The target is the CSD domain-containing protein from Ligilactobacillus agilis.

Target sequence: MLTGVIDTFETEKGYGFIKPDDSRDKVFMYYTALKQGDFKTLSPGQKVKFLIMEGKKGPQAVMVELID

Starting nanobody, numbered sequentially along the chain: QVKLEESGGGLVQAGGSLRLSCAASGSTSIILIMGWFRQAPGKEREFVADIMVDDGGTYYADSVKGRFTIYRDNYKNTVYLQMNSLKPEDTAVYYCNALSYRNYEEYWGQGTQVTVSS

Predicted complex (target, then binder):
Amino acid sequence: MLTGVIDTFETEKGYGFIKPDDSRDKVFMYYTALKQGDFKTLSPGQKVKFLIMEGKKGPQAVMVELID
Amino acid sequence: QVKLEESGGGLVQAGGSLRLSCAASGSTSIILIMGWFRQAPGKEREFVADIMVDDGGTYYADSVKGRFTIYRDNYKNTVYLQMNSLKPEDTAVYYCNALSYRNYEEYWGQGTQVTVSS
Repeated sequence: MLTGVIDTFETEKGYGFIKPDDSRDKVFMYYTALKQGDFKTLSPGQKVKFLIMEGKKGPQAVMVELID
Repeated sequence: QVKLEESGGGLVQAGGSLRLSCAASGSTSIILIMGWFRQAPGKEREFVADIMVDDGGTYYADSVKGRFTIYRDNYKNTVYLQMNSLKPEDTAVYYCNALSYRNYEEYWGQGTQVTVSS
């Protein structure tokens, strides 16, 4: 799994972005990608682990989990 | 480049229904998510709903849950907002919005007026 931080997450819109630790560009995250917990508590700077799914409409973060 | 055109706005009595349409044209293959925002006079633009183009996942503002439904039809480049149980507070200009997966650029329509009378 990759690691990174929440770059932005707009709980009002239900989506945001992860900034991967490996210096690649930020990755889109829809709220349904959060494996466990409440997406309404997501905030910038929280550490996450995740996978990237290469969809028809570009890369998306999936299986997102908060980590300490 | 993506162009968005809204239609379906109008005047309706409270408790009534309207369906808004947003047709996307141009480089539509880059669209990741489409949705609706609204802006009432003197207020900031607020989110209403969005839908993921690939899998149809949806998200709604709390103020419209259970009353509004966002969906796509057979054209795939057209998104609808079914608005039921309309209230005077739903009066606003409704804007279609799209996010591309290329540089995460946003595109906006011109807006369509919805007026809900008491």

All structures and outcomes below come from computational prediction, not measurement, and real binding may differ.

## Mutant 1

S29→Q, M52→L, L99→V and Y104→F: predicted binding deteriorates versus the starting design, which remains the incumbent. In CDR3, F104 keeps its ring against target F17, K26 and F28 but lacks the hydroxyl to hydrogen-bond with the K26 and F28 backbone. The shorter V99 loses target F28 and only grazes Y15. Q29 in CDR1 gives up a backbone hydrogen bond to target K57, and binder E106 loses its salt bridge to target K13. Any of these losses may contribute, while L52 in CDR2 preserves methionine's contacts.

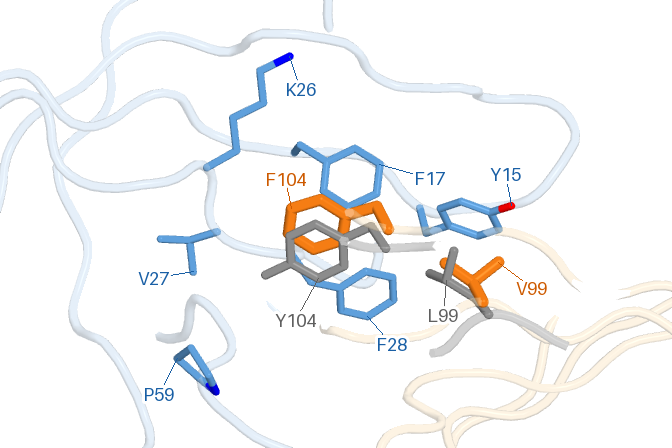
Y104→F and L99→V near target Y15, F17, K26 and F28, with old side chains gray, new ones orange and target residues blue. Throughout, dashed lines are the polar contacts of just the one model drawn; the description keeps to bonds found in a majority of the models.

## Mutant 2

Against the target, M34→V, M52→L, D54→S and S100→L make for a better predicted binder, and this becomes the incumbent. In CDR2, S54 stays against target K57 and trades hydrogen bonds to the K56 and K57 backbone for one to Q60. L52 covers target F28 and Y30, as methionine does. Binder positions 34 and 100 make no persistent contact before or after. This mutant alone cannot apportion the gain.

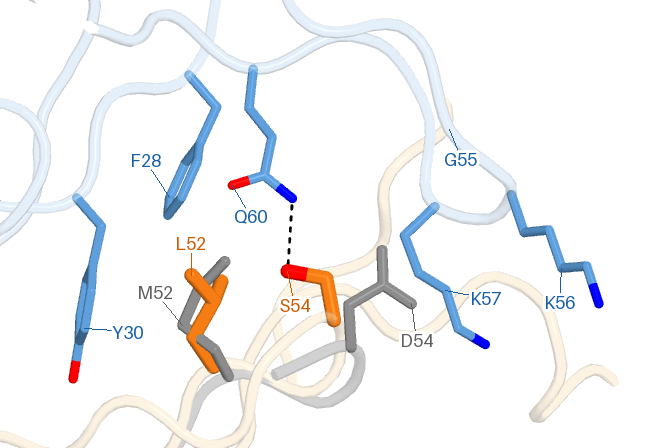
D54→S and M52→L near target F28, Y30, K56, K57 and Q60.

## Mutant 3

The main point about Y59→W with E106→N is that the pair greatly weakens the modelled interaction. No reliable binding mode emerges. In the incumbent, Y59 of CDR2 lies against target K13, G14, Y31 and F39 and hydrogen-bonds to the T11 backbone, while E106 of CDR3 pairs with target K13. Tryptophan is bulkier and has no hydroxyl, and asparagine has no charge, so both sites plausibly suffer.

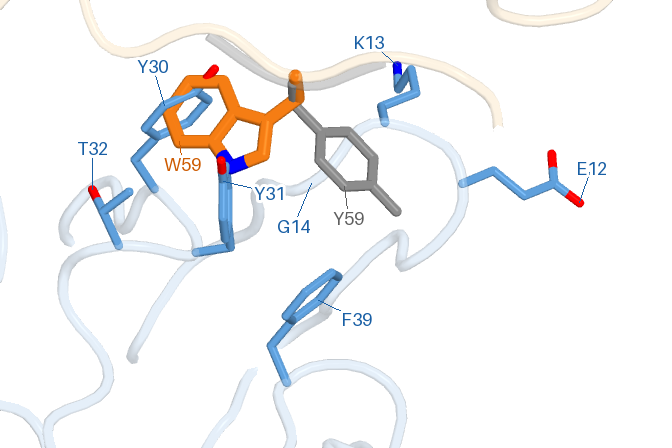
Y59→W overlaid on the incumbent's pose, near target K13, G14, Y31 and F39.

## Mutant 4

Should I30→G, Y59→D, L99→V and Y104→M be adopted, the target is expected to be held far more weakly. The binder cannot be placed with confidence. It loses two tyrosines that each combine ring packing with hydrogen bonding to the target backbone, as well as the leucine that covers target Y15 and F28. These probably matter more than binder I30, which has no stable contact in the incumbent.

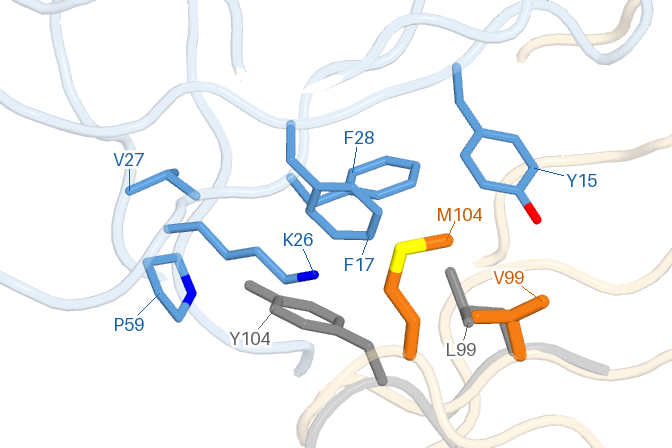
Y104→M and L99→V overlaid on the incumbent's pose, near target Y15, F17, K26 and F28.

## Mutant 5

The lone reversion L52→M amounts to a large downgrade in predicted binding. Both side chains rest on target F28 and Y30, and the only contact lost is between binder S54 and target K57, which hardly explains the size of the drop. Branched, less flexible leucine may fit these rings better and steady CDR2. The incumbent keeps L52.

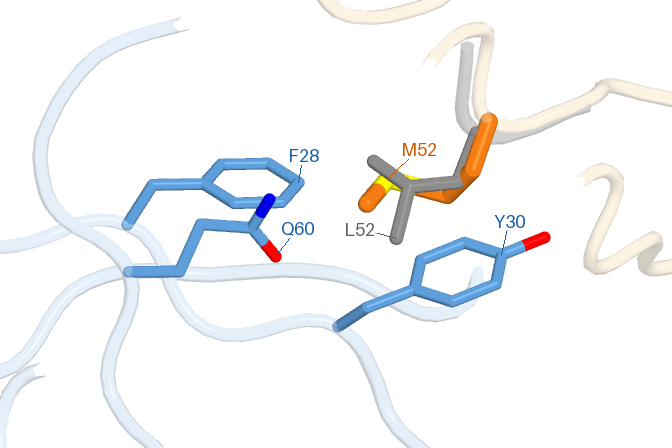
L52→M near target F28, Y30 and Q60.

## Mutant 6

L52→F, S54→D, L100→S and N103→S: computed binding deteriorates sharply versus the incumbent. F52 reaches target Q60 as well as F28 and Y30, and D54 leaves target K57 for G55 and the K56 backbone. Neither replaced CDR3 residue engages the target, yet binder Y104 loses its hydrogen bond to the target F28 backbone. The larger ring at 52 may disturb the fit around that residue, although its effect is not isolated.

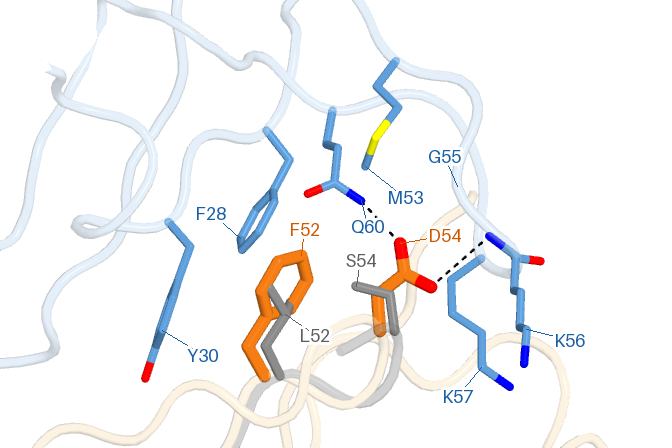
S54→D and L52→F near target F28, Y30, G55, K56, K57 and Q60.

## Mutant 7

T28→N, L52→M, Y59→Q and L99→F make for a far worse binder in the prediction. No dependable complex forms. Methionine at 52 is already unfavorable alone, and glutamine probably cannot fill the space that binder Y59 occupies beside target Y31 and F39. F99 may also crowd target Y15 and F28, whereas T28 of CDR1 has only a glancing contact with target K57 to lose.

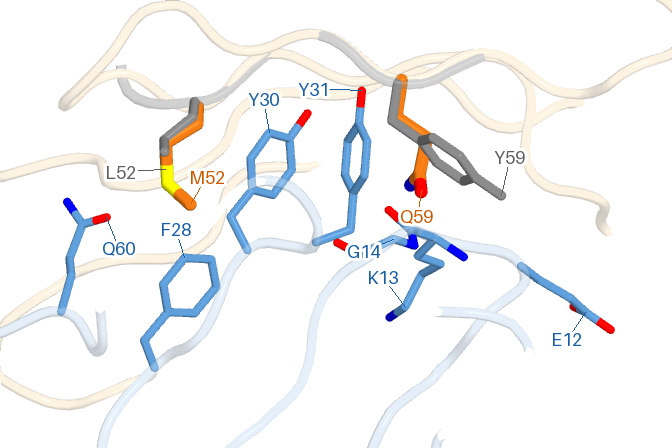
Y59→Q and L52→M overlaid on the incumbent's pose, near target K13, F28, Y30 and Y31.

## Mutant 8

The finding for L32→I with V53→M is that the pair strengthens the predicted interaction, and both are carried forward. I32 in CDR1 keeps the contact with target F28, and M53 in CDR2 only brushes target K57, as valine does. The neighboring binder residue I33 now also reaches target F28. CDR1 may therefore sit more snugly on the aromatic surface, though either replacement could be responsible.

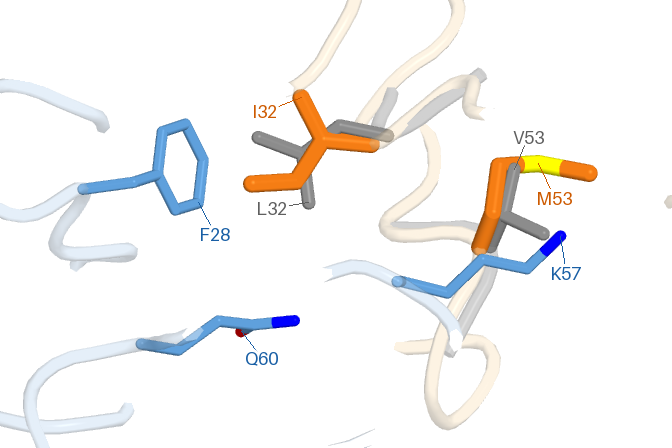
L32→I and V53→M near target F28, K57 and Q60.

## Mutant 9

With Y104→A in place, the target is predicted to be held far more weakly. Alanine still touches target F17 but loses the packing against K26 and the hydrogen bonds to the K26 and F28 backbone. The binder shifts: its I33 leaves target F28 and Y30, and its framework F37 leaves target K13. New contacts, including a salt bridge from binder D50 to target K13, do not compensate. Y104 thus appears to anchor the binder's orientation.

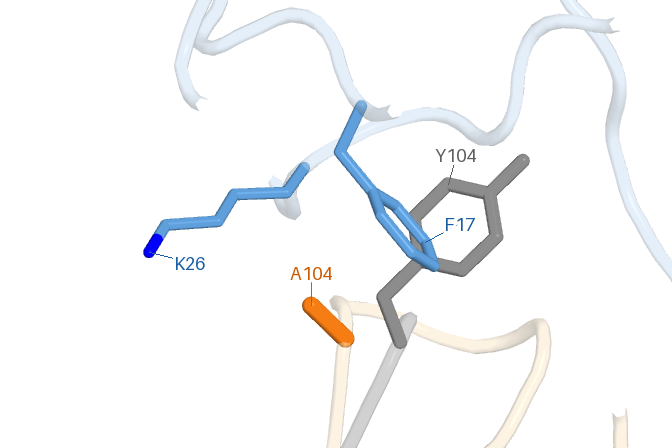
Y104→A near target F17 and K26, with the incumbent overlaid on the new pose.

## Mutant 10

E106→D is best regarded as roughly neutral for predicted binding, and the incumbent keeps E106. The shorter acid loses the salt bridge to target K13 and only skims Y15. Meanwhile, binder L52 gains contact with target Q60, and binder M53 with target K57. Either the salt bridge contributes little, as is common for exposed charge pairs, or the added packing offsets its loss.

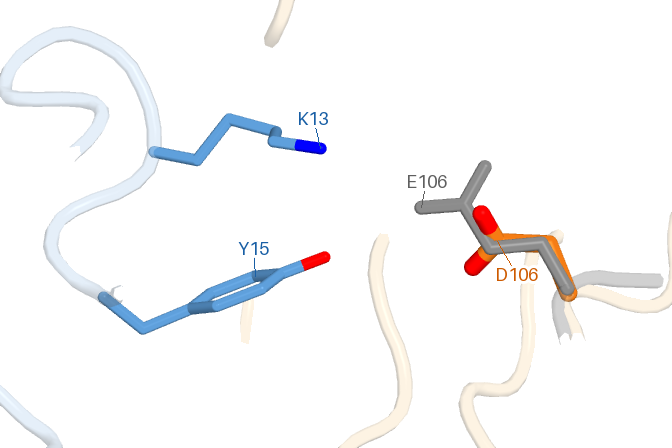
E106→D near target K13 and Y15.

## Mutant 11

I31→P and Y104→A: modelled binding falls far below that of the incumbent. The binder's placement becomes uncertain. Removing the tyrosine that grips target F17, K26 and the F28 backbone is already costly alone. Binder I31 is only marginally in contact with target K57, but proline may add to the damage by constraining the CDR1 backbone.

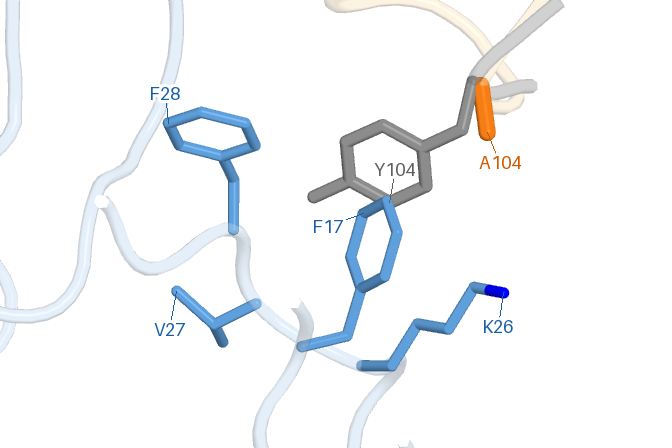
Y104→A overlaid on the incumbent's pose, near target F17, K26, V27 and F28.

## Mutant 12

Against this target, S29→N, I51→D, T58→V and L99→F yield a much poorer predicted binder. Without a trustworthy pose, the explanation is tentative. Binder I51 scarcely meets target Y30, but this residue usually faces the nanobody core, where a charge could unsettle CDR2 and the backbone hydrogen bond from its T58 to target Y31. F99 may also be too large for leucine's place against target Y15 and F28.

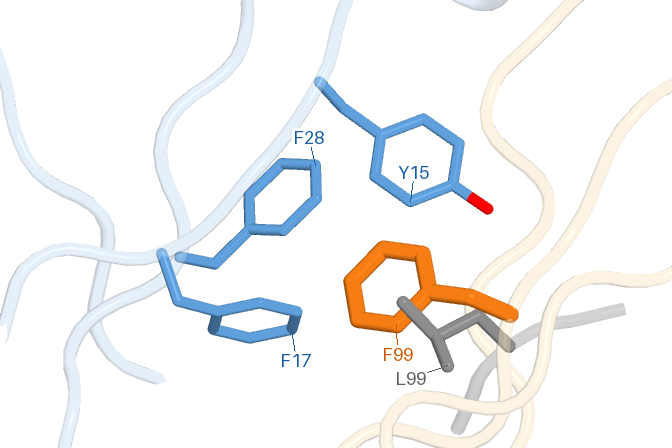
L99→F near target Y15, F17 and F28.

## Mutant 13

The result for S29→D is that it strengthens the computed interaction, giving a new incumbent. The contacts do not explain this. Serine in this CDR1 position lightly touches target K57, aspartate has no lasting contact, and binder Y101 loses target G58. Longer-range attraction between the new negative charge and target K56 and K57 is one possibility.

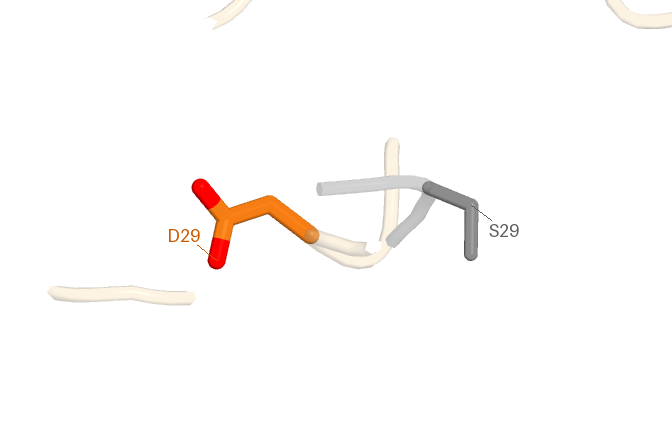
S29→D, with no target residue close enough to be drawn.

## Mutant 14

Should I32→Y, Y59→Q, Y104→M and E106→W be introduced, the expected hold on the target is far weaker. No convincing arrangement of the two proteins is found. The binder loses both tyrosines that hydrogen-bond to the target backbone and the acid that pairs with target K13, while a bulky ring replaces the isoleucine beside target F28. The missing tyrosines are a likely cause, but the effects cannot be separated.

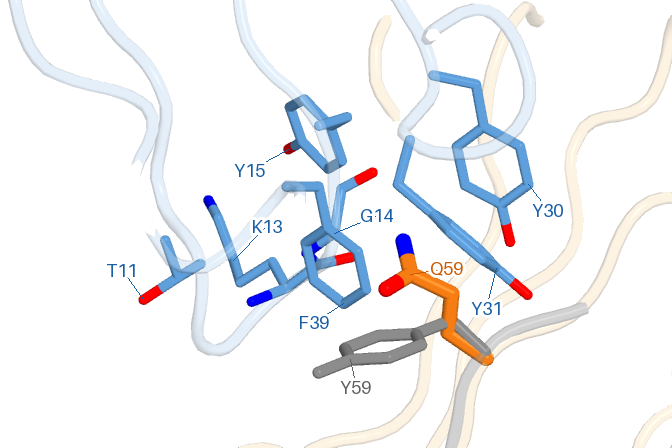
Y59→Q overlaid on the incumbent's pose, near target T11, K13, G14, Y31 and F39.

## Mutant 15

I30→L with I33→V represents a downgrade in predicted binding. V33, one carbon smaller, keeps target Y15 and F28 but no longer reaches Y30. L30 loses isoleucine's contact with target K57, and binder S54 also disengages from that lysine, although binder D29 and Y101 now meet it. The loss suggests that side-chain shape and reach matter in CDR1, even when hydrophobic character is kept.

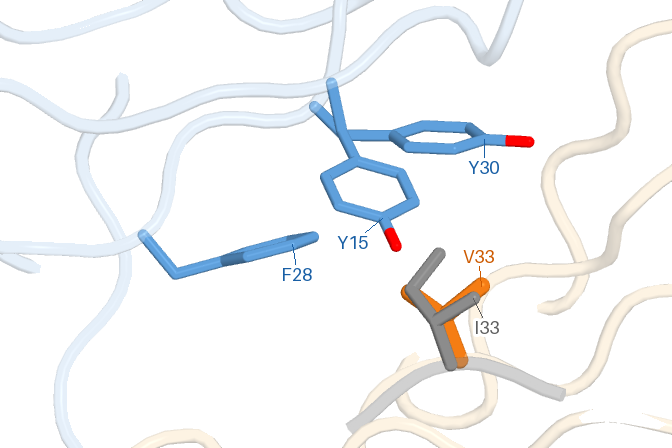
I33→V near target Y15, F28 and Y30.

## Mutant 16

I32→R, L52→I, M53→R and Y104→R: predicted binding deteriorates severely relative to the incumbent. The mutant has no well-defined position on the target. Arginines replace residues that lie against target F17 and F28 or close to K26 and K57. Lost nonpolar packing and repulsion from the lysine-rich surface are both plausible, and the effect of isoleucine at 52 remains unresolved.

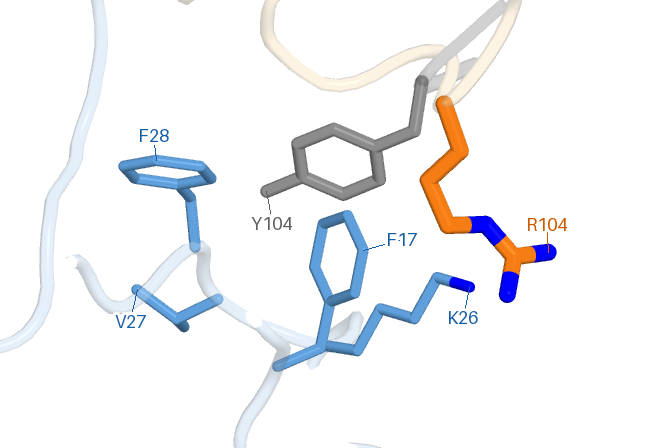
Y104→R overlaid on the incumbent's pose, near target F17, K26, V27 and F28.

## Mutant 17

The reversions I32→L, L52→M, M53→V and S54→D make for a far worse modelled binder. L32 retains target F28, but binder positions 52 and 54 both lose target Q60, and V53 makes no consistent contact. D54 forms a salt bridge with target K57, which evidently does not make up the difference. The outcome agrees with the large penalty for L52→M alone.

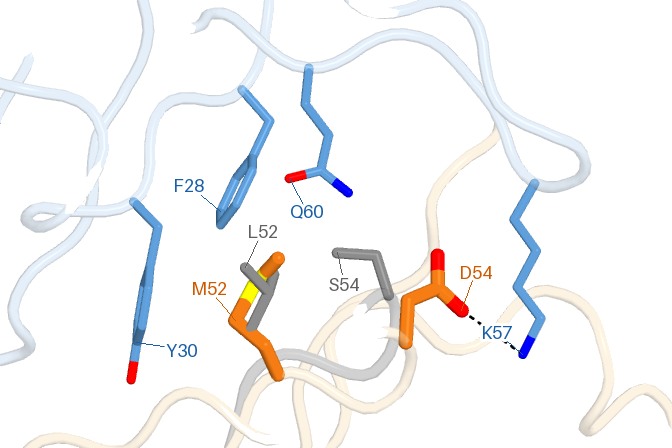
L52→M and S54→D near target F28, Y30, K57 and Q60.

## Mutant 18

The key observation for I30→T with Y104→F is that the pair weakens the predicted interaction. F104 still lies against target F17 and K26 but cannot hydrogen-bond to the K26 and F28 backbone, and T30 loses contact with target K57. Either loss may matter. The decline is milder than with alanine at 104, suggesting that the ring itself supplies part of tyrosine's value.

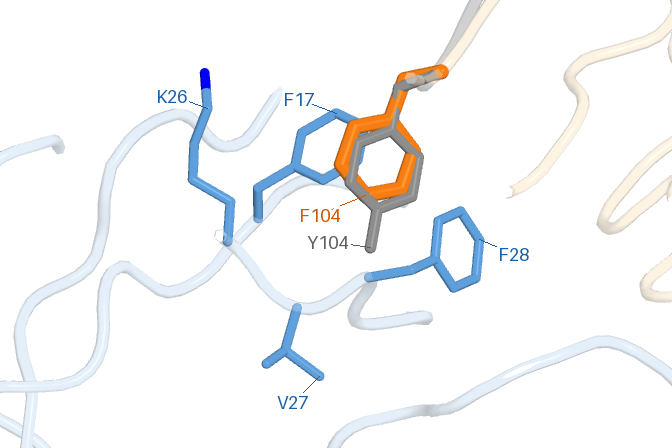
Y104→F near target F17, K26, V27 and F28.

## Final design and target preferences

The best design is mutant 13, predicted to bind far better than the start and modelled with a confident interface. It carries S29→D, L32→I, M34→V, M52→L, V53→M, D54→S and S100→L.

Final sequence: QVKLEESGGGLVQAGGSLRLSCAASGSTDIIIIVGWFRQAPGKEREFVADILMSDGGTYYADSVKGRFTIYRDNYKNTVYLQMNSLKPEDTAVYYCNALLYRNYEEYWGQGTQVTVSS

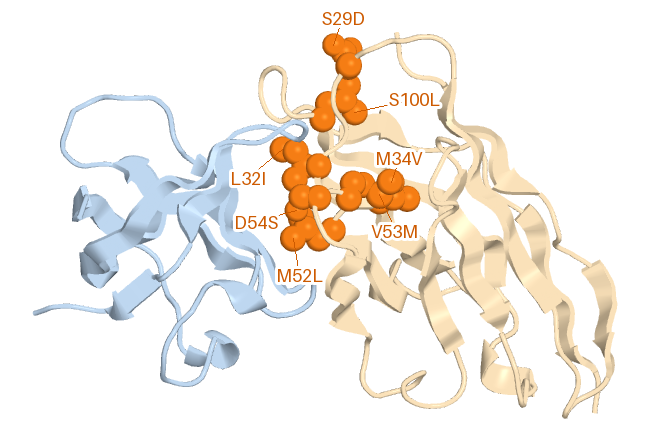
The final complex, with the target pale blue, the binder pale orange and side chains that differ from the start as orange spheres.

The predictions favor branched aliphatic side chains over the target's aromatic patch of Y15, F28 and Y30, supplied by binder I32, I33, L52 and L99. Leucine at 52 has the most direct support. They also favor two flanking binder tyrosines that both pack and hydrogen-bond to the target backbone: Y104 at target F17, K26 and F28, and Y59 at target T11 to G14, Y31 and F39. The evidence for Y59 and L99 comes only from combined replacements.

At the edge of the interface, the favored binder has aspartate at 29, isoleucine at 30 against target K57, and a small polar serine at 54 bonding to target Q60. Position 106 accepts either acid. The predictions argue against methionine at 52 and against losing either tyrosine and, less directly, against shortening I33, resizing L99 or adding arginines opposite this lysine-rich face.